A nanobody against the protein component of ribonuclease P

The starting design is a 119-residue nanobody that sits across several strands of the ribonuclease P protein component from Eubacteriales, with its CDR3 loop reaching toward the neighboring helices. All structures and binding changes described here are the predictions of a computational model, not experimental observations.

Target sequence: MKFTTSLKKNHEFKRVYTRGKSVASSHVVLYCLKNGYNANRLGITVGSKVGNAVIRNRVRRRLKEIYRISEDMFSKGWDLVLVSRVRAGEADFKEIRSDFLQVAAKLGLVKQPGLKKEC

Starting nanobody: QVKLQESGGGLVQPGESLTLSCAVSVRDFSRYFMGWYRQAPGKQREMVASIDPYGAAVYLDSVKGRFTVSRDNTKNTVKLQMNSLKPEDTAIYYCNALLVSIRDAHEYWGQGTQVTVSS

Predicted structure:
């Protein structure tokens, strides 16, 4: 990852859940909260009902990978929490990625087209 | 215990309207994502509409403009107004509640209510 580190502490997750904005889809929920830094932080929650430990670890790795391959599209300055829903345990990678990109766009997290610092 | 009870299903003709209601027995109802899902025979359950804790809604493309989801946090209810019903809308409709916590997510389902649009 280029400009994103992990959210690690429970109070950081709680702050994002309580103060942030969110959009839900069939497979994921995405929360965002401005952090005041020139960087992003990403937390991932995979619910206990998604499956056993093997399934939950696979879903967690998939969510990390979906964000990693999309990181360059994101604006900086956001604390993010990506929450898996139960259906993510059985879904194809592309289905989860499609939902992720849709909710990220609805939250305004994708950089505006044509805004580049050329000077 | 979390209980979701749907009502308002029935048999209607194409072009008619129905209102589905879901009564939800929880504390802190205002923290839940609420949603309506449907399952037609031989098909997977699909998200029809979702409404976040603050009232922002998202819809399945095929129902956008015809269906409206709303919530009443004082009565712990969520409603789905279904206008201009088509035979393709025939399905069992399920109420869904999602509560995101610090390290988990909790999801609950109603038993469903049948909507049949005659052809």
């Amino acid at each position: 990852m280029k400009f994103t580190t992990s959210l690690k502490k429970n109070h950081e997750f709680k702050r994002v859940y309580t103060r942030g904005k969110s959009v839900a889809s069939s497979h994921v929920v995405l929360y965002c909260l401005k952090n005041g830094y020139n960087a992003n932080r990403l937390g991932i929650t995979v619910g206990s009902k998604v499956g056993n430990a093997v399934i939950r670890n696979r879903v967690r790795r998939r969510l990390k990978e979906i964000y990693r391959i999309s990181e360059d599209m994101f604006s900086k300055g956001w604390d993010l929490v990506l929450v898996s829903r139960v259906r993510a345990g059985e879904a194809d990678f592309k289905e989860i990625r499609s939902d992720f990109l849709q909710v990220a766009a609805k939250l305004g997290l994708v950089k505006q087209p044509g805004l580049k610092k050329e000077c | 215990q979390v209980k979701l009870q749907e009502s308002g299903g029935g048999l209607v003709q194409p072009g008619e309207s129905l209102t589905l209601s879901c009564a939800v027995s929880v504390r802190d109802f205002s923290r839940y994502f609420m949603g309506w899902y449907r399952q037609a025979p031989g098909k997977q359950r699909e998200m029809v509409a979702s409404i976040d804790p603050y009232g922002a809604a998202v819809y399945l493309d095929s129902v956008k403009g015809r269906f409206t989801v709303s919530r009443d946090n004082t009565k712990n209810t969520v409603k789905l107004q279904m206008n201009s019903l088509k035979p393709e809308d025939t399905a069992i409709y399920y109420c869904n509640a999602l509560l995101v916590s610090i390290r988990d997510a909790h999801e609950y389902w109603g038993q469903g209510t049948q909507v049949t649009v005659s052809s």

Residues are numbered sequentially along each chain, without an antibody numbering scheme. The nanobody's Phe33 and Val100 rest on a largely nonpolar patch of the target, while its Tyr37, Asn96, Leu98 and Glu107 gather around the target's Arg85. Each round mutates the best design so far, called the reference, and is judged against it.

The first round introduces V100F, and predicted affinity falls sharply. In the reference, Val100 of CDR3 nestles against the target's Tyr17, Tyr31 and Val83. The mutant cannot be placed on the target with confidence, so its contacts are unknown. Phenylalanine is just as nonpolar but much larger, and the likely difficulty is a lack of room for its ring.

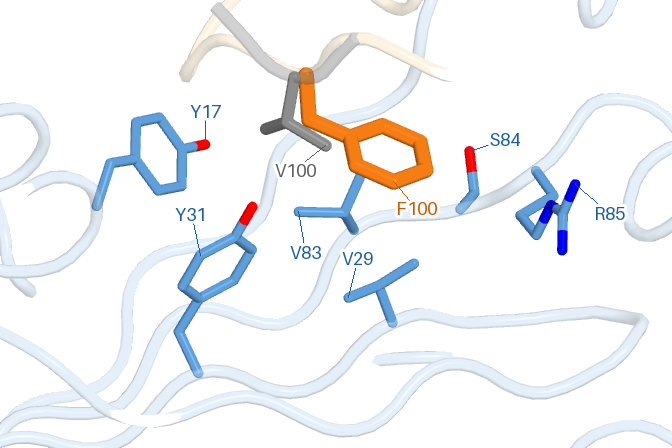
V100F, laid onto the reference pose, near the target's Tyr17, Tyr31 and Val83, with the old side chain gray, the new one orange and target residues blue. These views use one predicted model apiece and draw its polar contacts as dashes; the text follows the consensus of the predictions, so the two can differ.

D104T leaves predicted affinity about the same. Asp104 of CDR3 lies against the target's Gly47 and hydrogen-bonds to both the backbone and the side chain of Ser48. Threonine keeps only the backbone bond, but the nanobody's Ser101 and Ala105 form new backbone bonds to the target's Tyr17 and Ser48, respectively, which may compensate. The reference is unchanged.

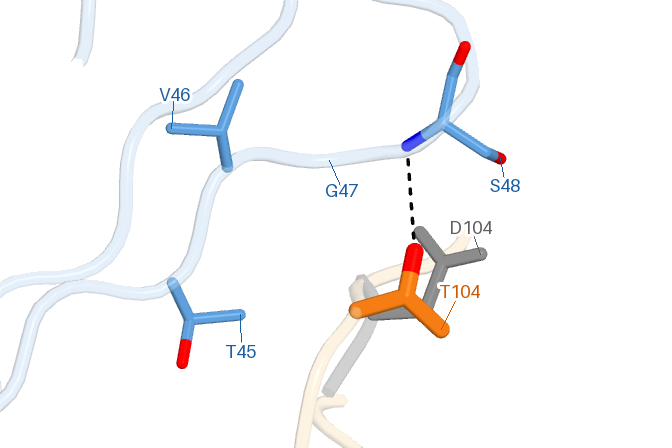
D104T beside the target's Gly47 and Ser48.

Together, V58M and I102K are predicted to impair binding severely. In CDR2, methionine preserves the contacts of Val58 with the target's Val23 and Lys106. In CDR3, lysine gives up the hold of Ile102 on the target's Asn10 and Lys14, and the neighboring Arg103 ends up near the target's Arg60, a like charge. Extra positive charge in this basic region is a plausible cause, although neither mutation is tested alone.

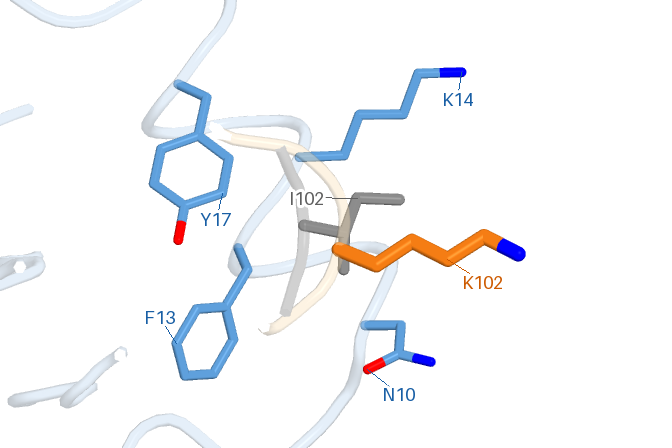
I102K with the target's Asn10, Phe13, Lys14 and Tyr17.

With D104Q, the nanobody is predicted to bind worse. Glutamine loses the aspartate's hydrogen bonds to the target's Ser48 and only brushes the stretch from Thr45 to Ser48. The nanobody's Ile102 also loses the target's Lys14. Since the shorter threonine is tolerated, glutamine's length is a more likely problem than its lack of charge.

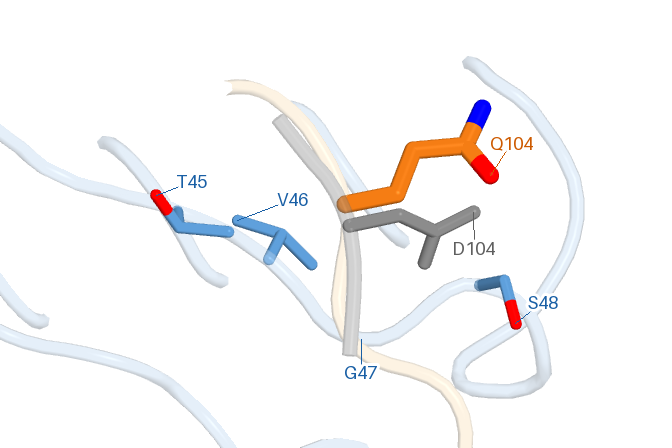
D104Q along the target's Thr45, Val46, Gly47 and Ser48.

E107F brings a large fall in predicted affinity. Glu107 of CDR3 forms a salt bridge with the target's Arg85, and the mutant has no reliably modelled binding position. Phenylalanine removes the complementary charge and puts a bulky ring in its place, and either change could contribute.

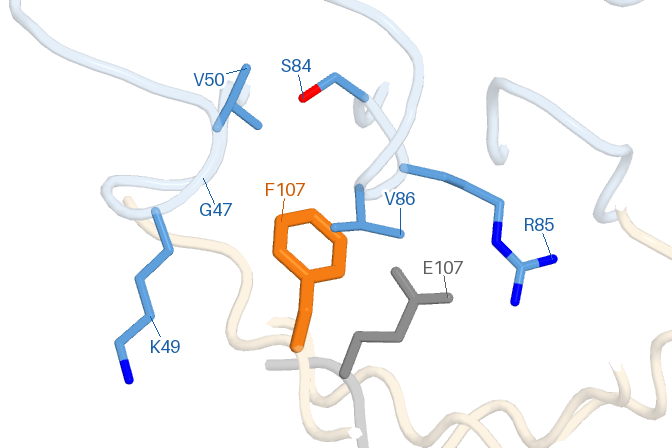
E107F near the target's Lys49, Arg85 and Val86.

The next round pairs S50E with V58Y, both in CDR2, and is predicted to impair binding greatly. Ser50 only grazes the target's Ala24, while Val58 meets Val23 and Lys106. No dependable complex emerges. Both replacements are larger and may crowd the target's strand, but their effects cannot be separated.

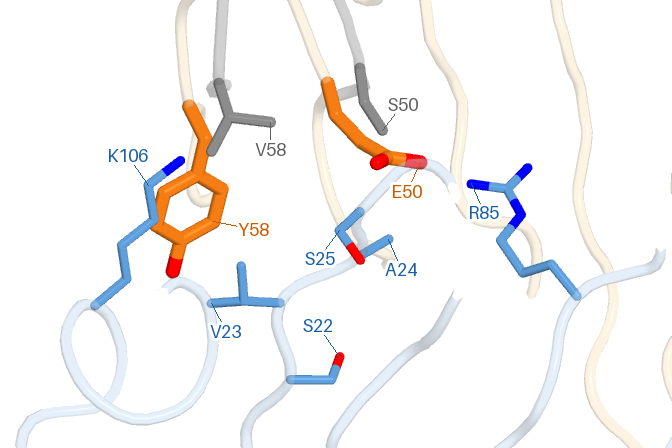
S50E and V58Y near the target's Val23, Ala24, Arg85 and Lys106.

N96R and I102V, made together in CDR3, send predicted affinity steeply down. Asn96 normally hydrogen-bonds to the target's Arg85, and Ile102 leans on Asn10 and Lys14. The mutant's placement is too uncertain to read. An arginine facing Arg85 would replace a hydrogen-bond partner with a repelling charge, although this round alone cannot assign the loss.

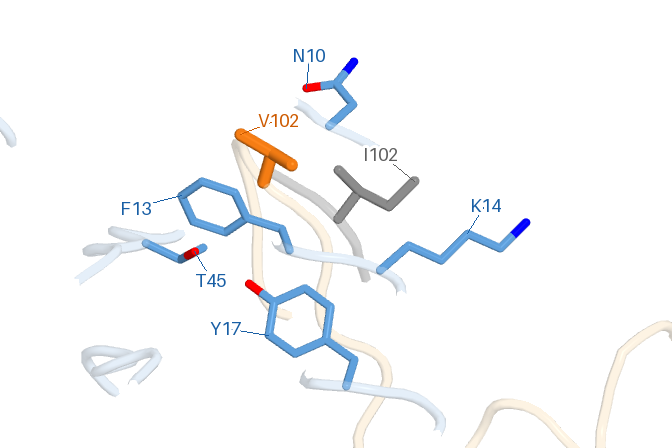
I102V near the target's Asn10, Phe13, Lys14 and Tyr17.

When F33K is combined with S101G, the design is predicted to bind far worse. Phe33 of CDR1 covers the target's Ser22, Ala24, Val29 and Tyr31, whereas Ser101 of CDR3 has only a faint contact with Tyr17. The model finds no convincing arrangement for the mutant. Lysine would bring a charge onto a largely nonpolar surface and glycine could loosen the loop, so either may be responsible.

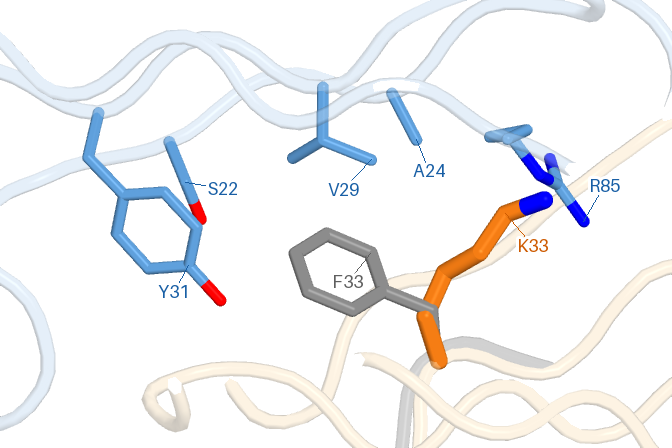
F33K, laid onto the reference pose, over the target's Ser22, Ala24, Val29 and Tyr31.

I102V by itself makes no appreciable difference to predicted affinity. Valine is one carbon smaller than isoleucine but has the same branched shape, and it still reaches the target's Asn10 and Lys14. The mutation is not retained, but it points to N96R as the probable cause of the loss when the two were paired.

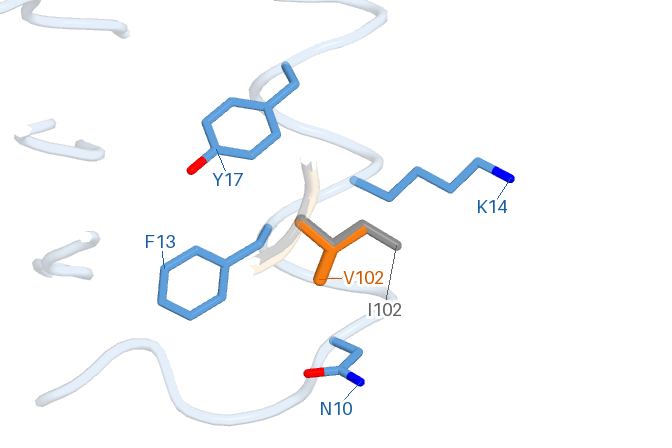
I102V against the target's Asn10 and Lys14.

Combining V100L with I102V is predicted to impair binding heavily. The mutant has no trustworthy position on the target. Because I102V alone is tolerated, suspicion falls on the leucine. The space between the target's Tyr17, Tyr31 and Val83 seems closely fitted to valine, since both larger nonpolar replacements fare badly.

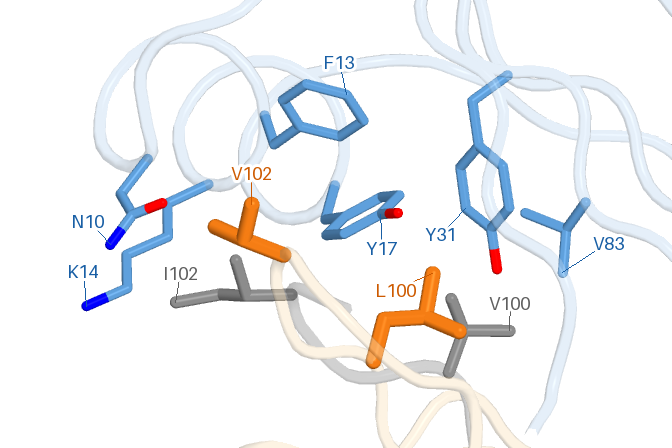
V100L and I102V among the target's Asn10, Lys14, Tyr17, Tyr31 and Val83.

After D104N, predicted affinity is essentially level, and the reference stays. Asparagine has nearly the shape of aspartate and reproduces its contact with the target's Gly47 and its hydrogen bonds to Ser48. Taken with threonine and glutamine, this suggests that the position needs a short polar side chain, with or without a charge.

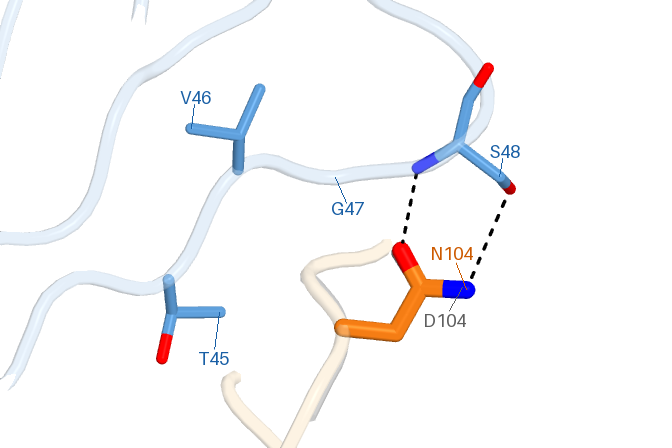
D104N next to the target's Gly47 and Ser48.

L98Y is predicted to make binding much worse. Leu98 of CDR3 lies against the target's Arg85, and with tyrosine the complex can no longer be modelled confidently. Aromatic rings often stack well on arginine, but this one is already surrounded by nanobody side chains, which a rigid ring would probably displace.

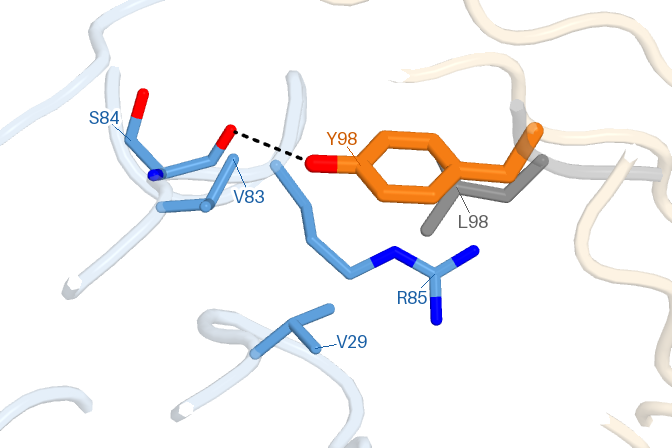
L98Y near the target's Val29, Val83 and Arg85.

With V58W and R103I, predicted affinity drops a long way. In the reference, Val58 touches the target's Val23 and Lys106, while Arg103 of CDR3 rests on Phe13 and hydrogen-bonds to Asn10 and the backbone of Lys8. The mutant's binding geometry is unresolved. Isoleucine cannot make those side-chain bonds and tryptophan may be too bulky, but the share of each is unknown.

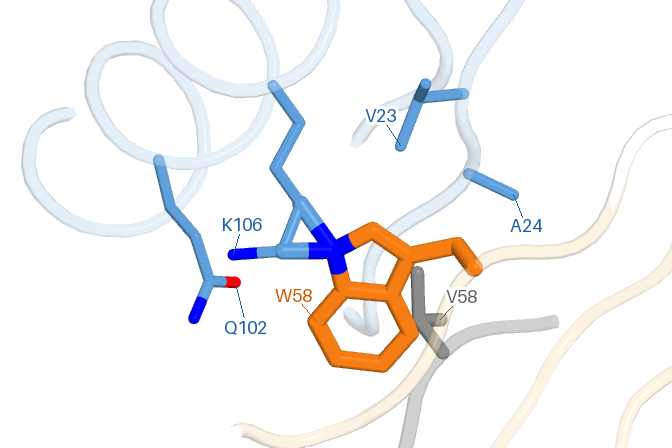
V58W near the target's Val23, Gln102 and Lys106.

The pair I102L and E107V is predicted to impair binding. Leucine keeps the target's Asn10, loses Lys14 and gains a backbone bond to Tyr17. Valine abandons the salt bridge to the target's Arg85, although the nanobody's Ser50 now bonds to that residue, and the framework's Arg45 loses its bond to the target's Arg87. The missing salt bridge is a reasonable suspect, given E107F, but the leucine may contribute.

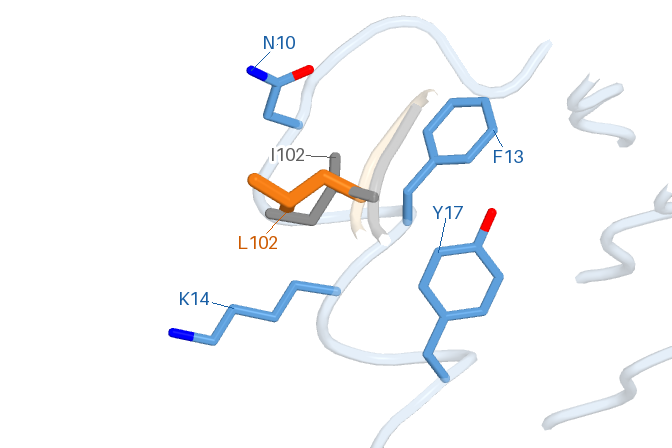
I102L with the target's Asn10, Lys14 and Tyr17.

A105I is introduced next, and predicted affinity rises. Ala105 of CDR3 scarcely reaches the target's Gly47 and Val83, whereas isoleucine extends far enough to lie against Arg85. The added nonpolar bulk appears to fill unused space while leaving that arginine's polar partners in place. This design becomes the reference.

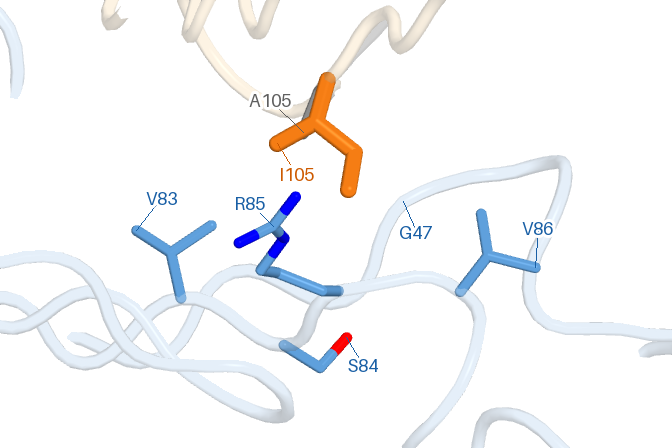
A105I near the target's Gly47, Val83 and Arg85.

Y54R and S101R, added to the A105I design, are predicted to improve binding. Tyr54 of CDR2 makes little contact with the target's Thr18, but arginine lies along Arg19 and hydrogen-bonds to the backbone of Thr18, Arg19 and Gly20. Carbonyl groups exposed at the end of a helix suit a positively charged donor, which may explain why arginine fits even on a basic target. In CDR3, Arg101 makes a backbone bond to the target's Tyr17, Ile102 gains one to Thr45, and Ile105 shifts from Arg85 to Val83. Neither mutation can be credited alone, and both are carried forward.

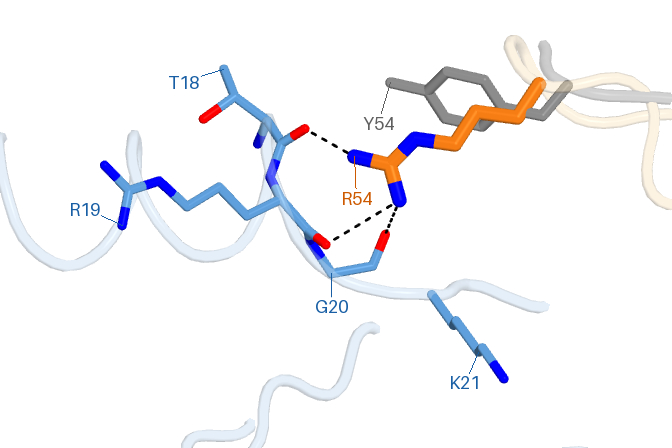
Y54R beside the target's Thr18, Arg19 and Gly20.

With D52S on this new reference, the nanobody is predicted to bind better. Both aspartate and serine at this CDR2 position make only marginal contact with the target's Ser22, so direct contacts do not explain the gain. Nearby, the nanobody's Ser50 bonds to the backbone of the target's Ala24 and Ala57 makes a backbone bond to Lys106, although Arg54 loses its bond to Gly20. In CDR3, Ile102 gains the target's Tyr17 and Ile105 leaves Val83. The smaller, neutral residue may let CDR2 settle differently, and it joins the reference.

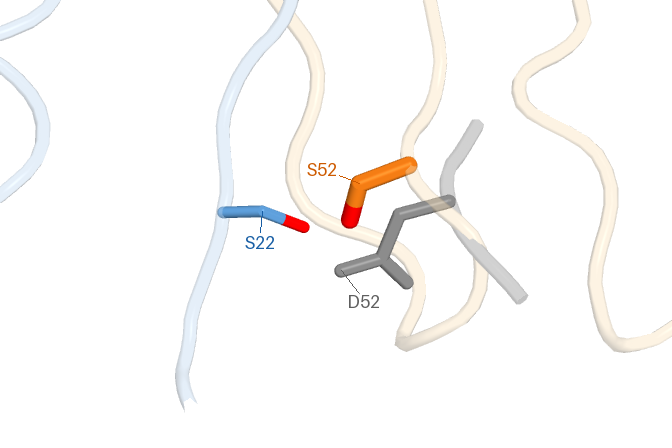
D52S opposite the target's Ser22.

H106D has no clear effect on predicted affinity and is not kept. Neither histidine nor aspartate at this CDR3 position holds a lasting contact with the target. Elsewhere, the nanobody's Arg103 gains the target's Phe13 while Ile102 loses Tyr17. A negative charge with no partner seems to offer little, even against a basic protein.

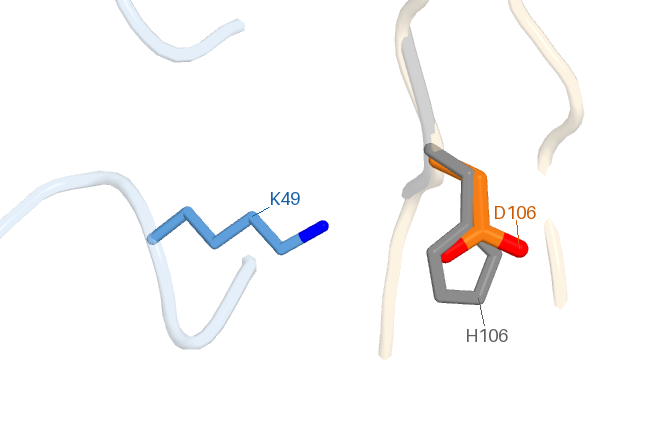
H106D near the target's Lys49.

L98V with I102V leaves predicted binding much as it was, so the reference stands. Val98 largely withdraws from the target's Arg85, and Val102 keeps Asn10 and Lys14 but loses Tyr17 and the bond to Thr45. In possible compensation, the nanobody's Ile105 reaches the target's Val83, while Glu107 lies against Arg85 and bonds to the backbone of Val86. Position 98 seems to tolerate shrinking better than enlargement.

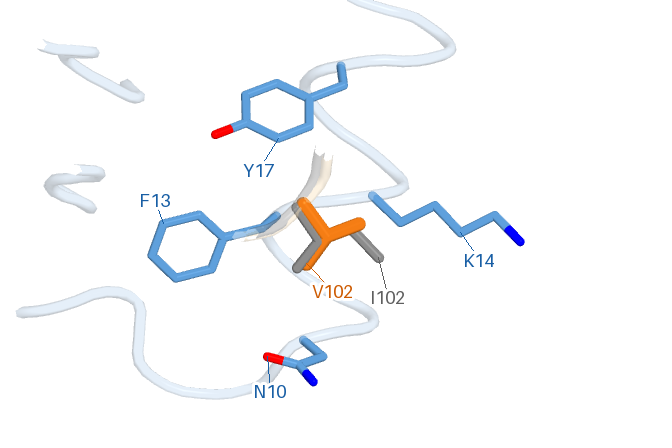
I102V among the target's Asn10, Phe13, Lys14 and Tyr17.

The best design overall carries D52S, Y54R, S101R and A105I. It is predicted to bind far better than the starting nanobody, and its interface is modelled with confidence.

Final nanobody: QVKLQESGGGLVQPGESLTLSCAVSVRDFSRYFMGWYRQAPGKQREMVASISPRGAAVYLDSVKGRFTVSRDNTKNTVKLQMNSLKPEDTAIYYCNALLVRIRDIHEYWGQGTQVTVSS

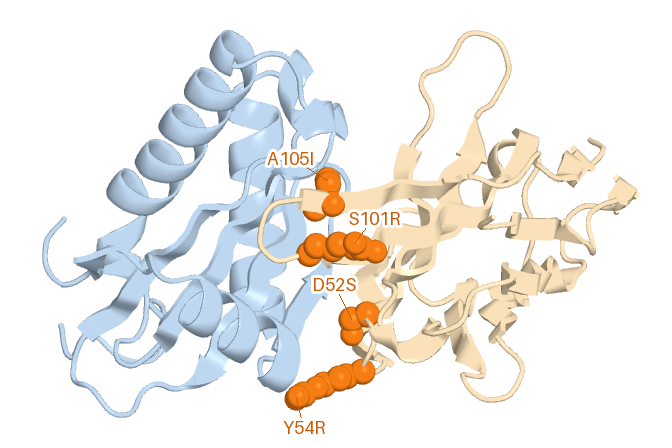
The whole final complex, with the target pale blue, the nanobody pale orange and the side chains that differ from the start as orange spheres.

The predictions favor a binder that surrounds the target's Arg85 with complementary groups: an acid at position 107, neutral hydrogen-bond partners at 37 and 96, and aliphatic side chains at 98 and 105, with isoleucine preferred over alanine at 105. On the nonpolar patch formed by the target's Tyr17, Val29, Tyr31 and Val83, they favor keeping valine at 100 and the ring of Phe33, though the latter was changed only in a pair.

Toward the edges, the favored binder has isoleucine or valine at 102 against the target's Asn10 and Lys14, and a short polar residue at 104 for Ser48. It has serine at 52, retains Arg103 for the target's Asn10, and carries the arginine pair at 54 and 101, with Arg54 bonding to the backbone of the target's Arg19.

The predictions argue against larger residues at 100, an aromatic ring at 98, a long side chain at 104 and loss of the acid at 107. Paired mutations also warn, less certainly, against positive charge at 33, 96 or 102 and added bulk at 50 or 58. In this series, the predicted gains come from positions that begin with little target contact, while the closely fitted ones tolerate conservative changes at most.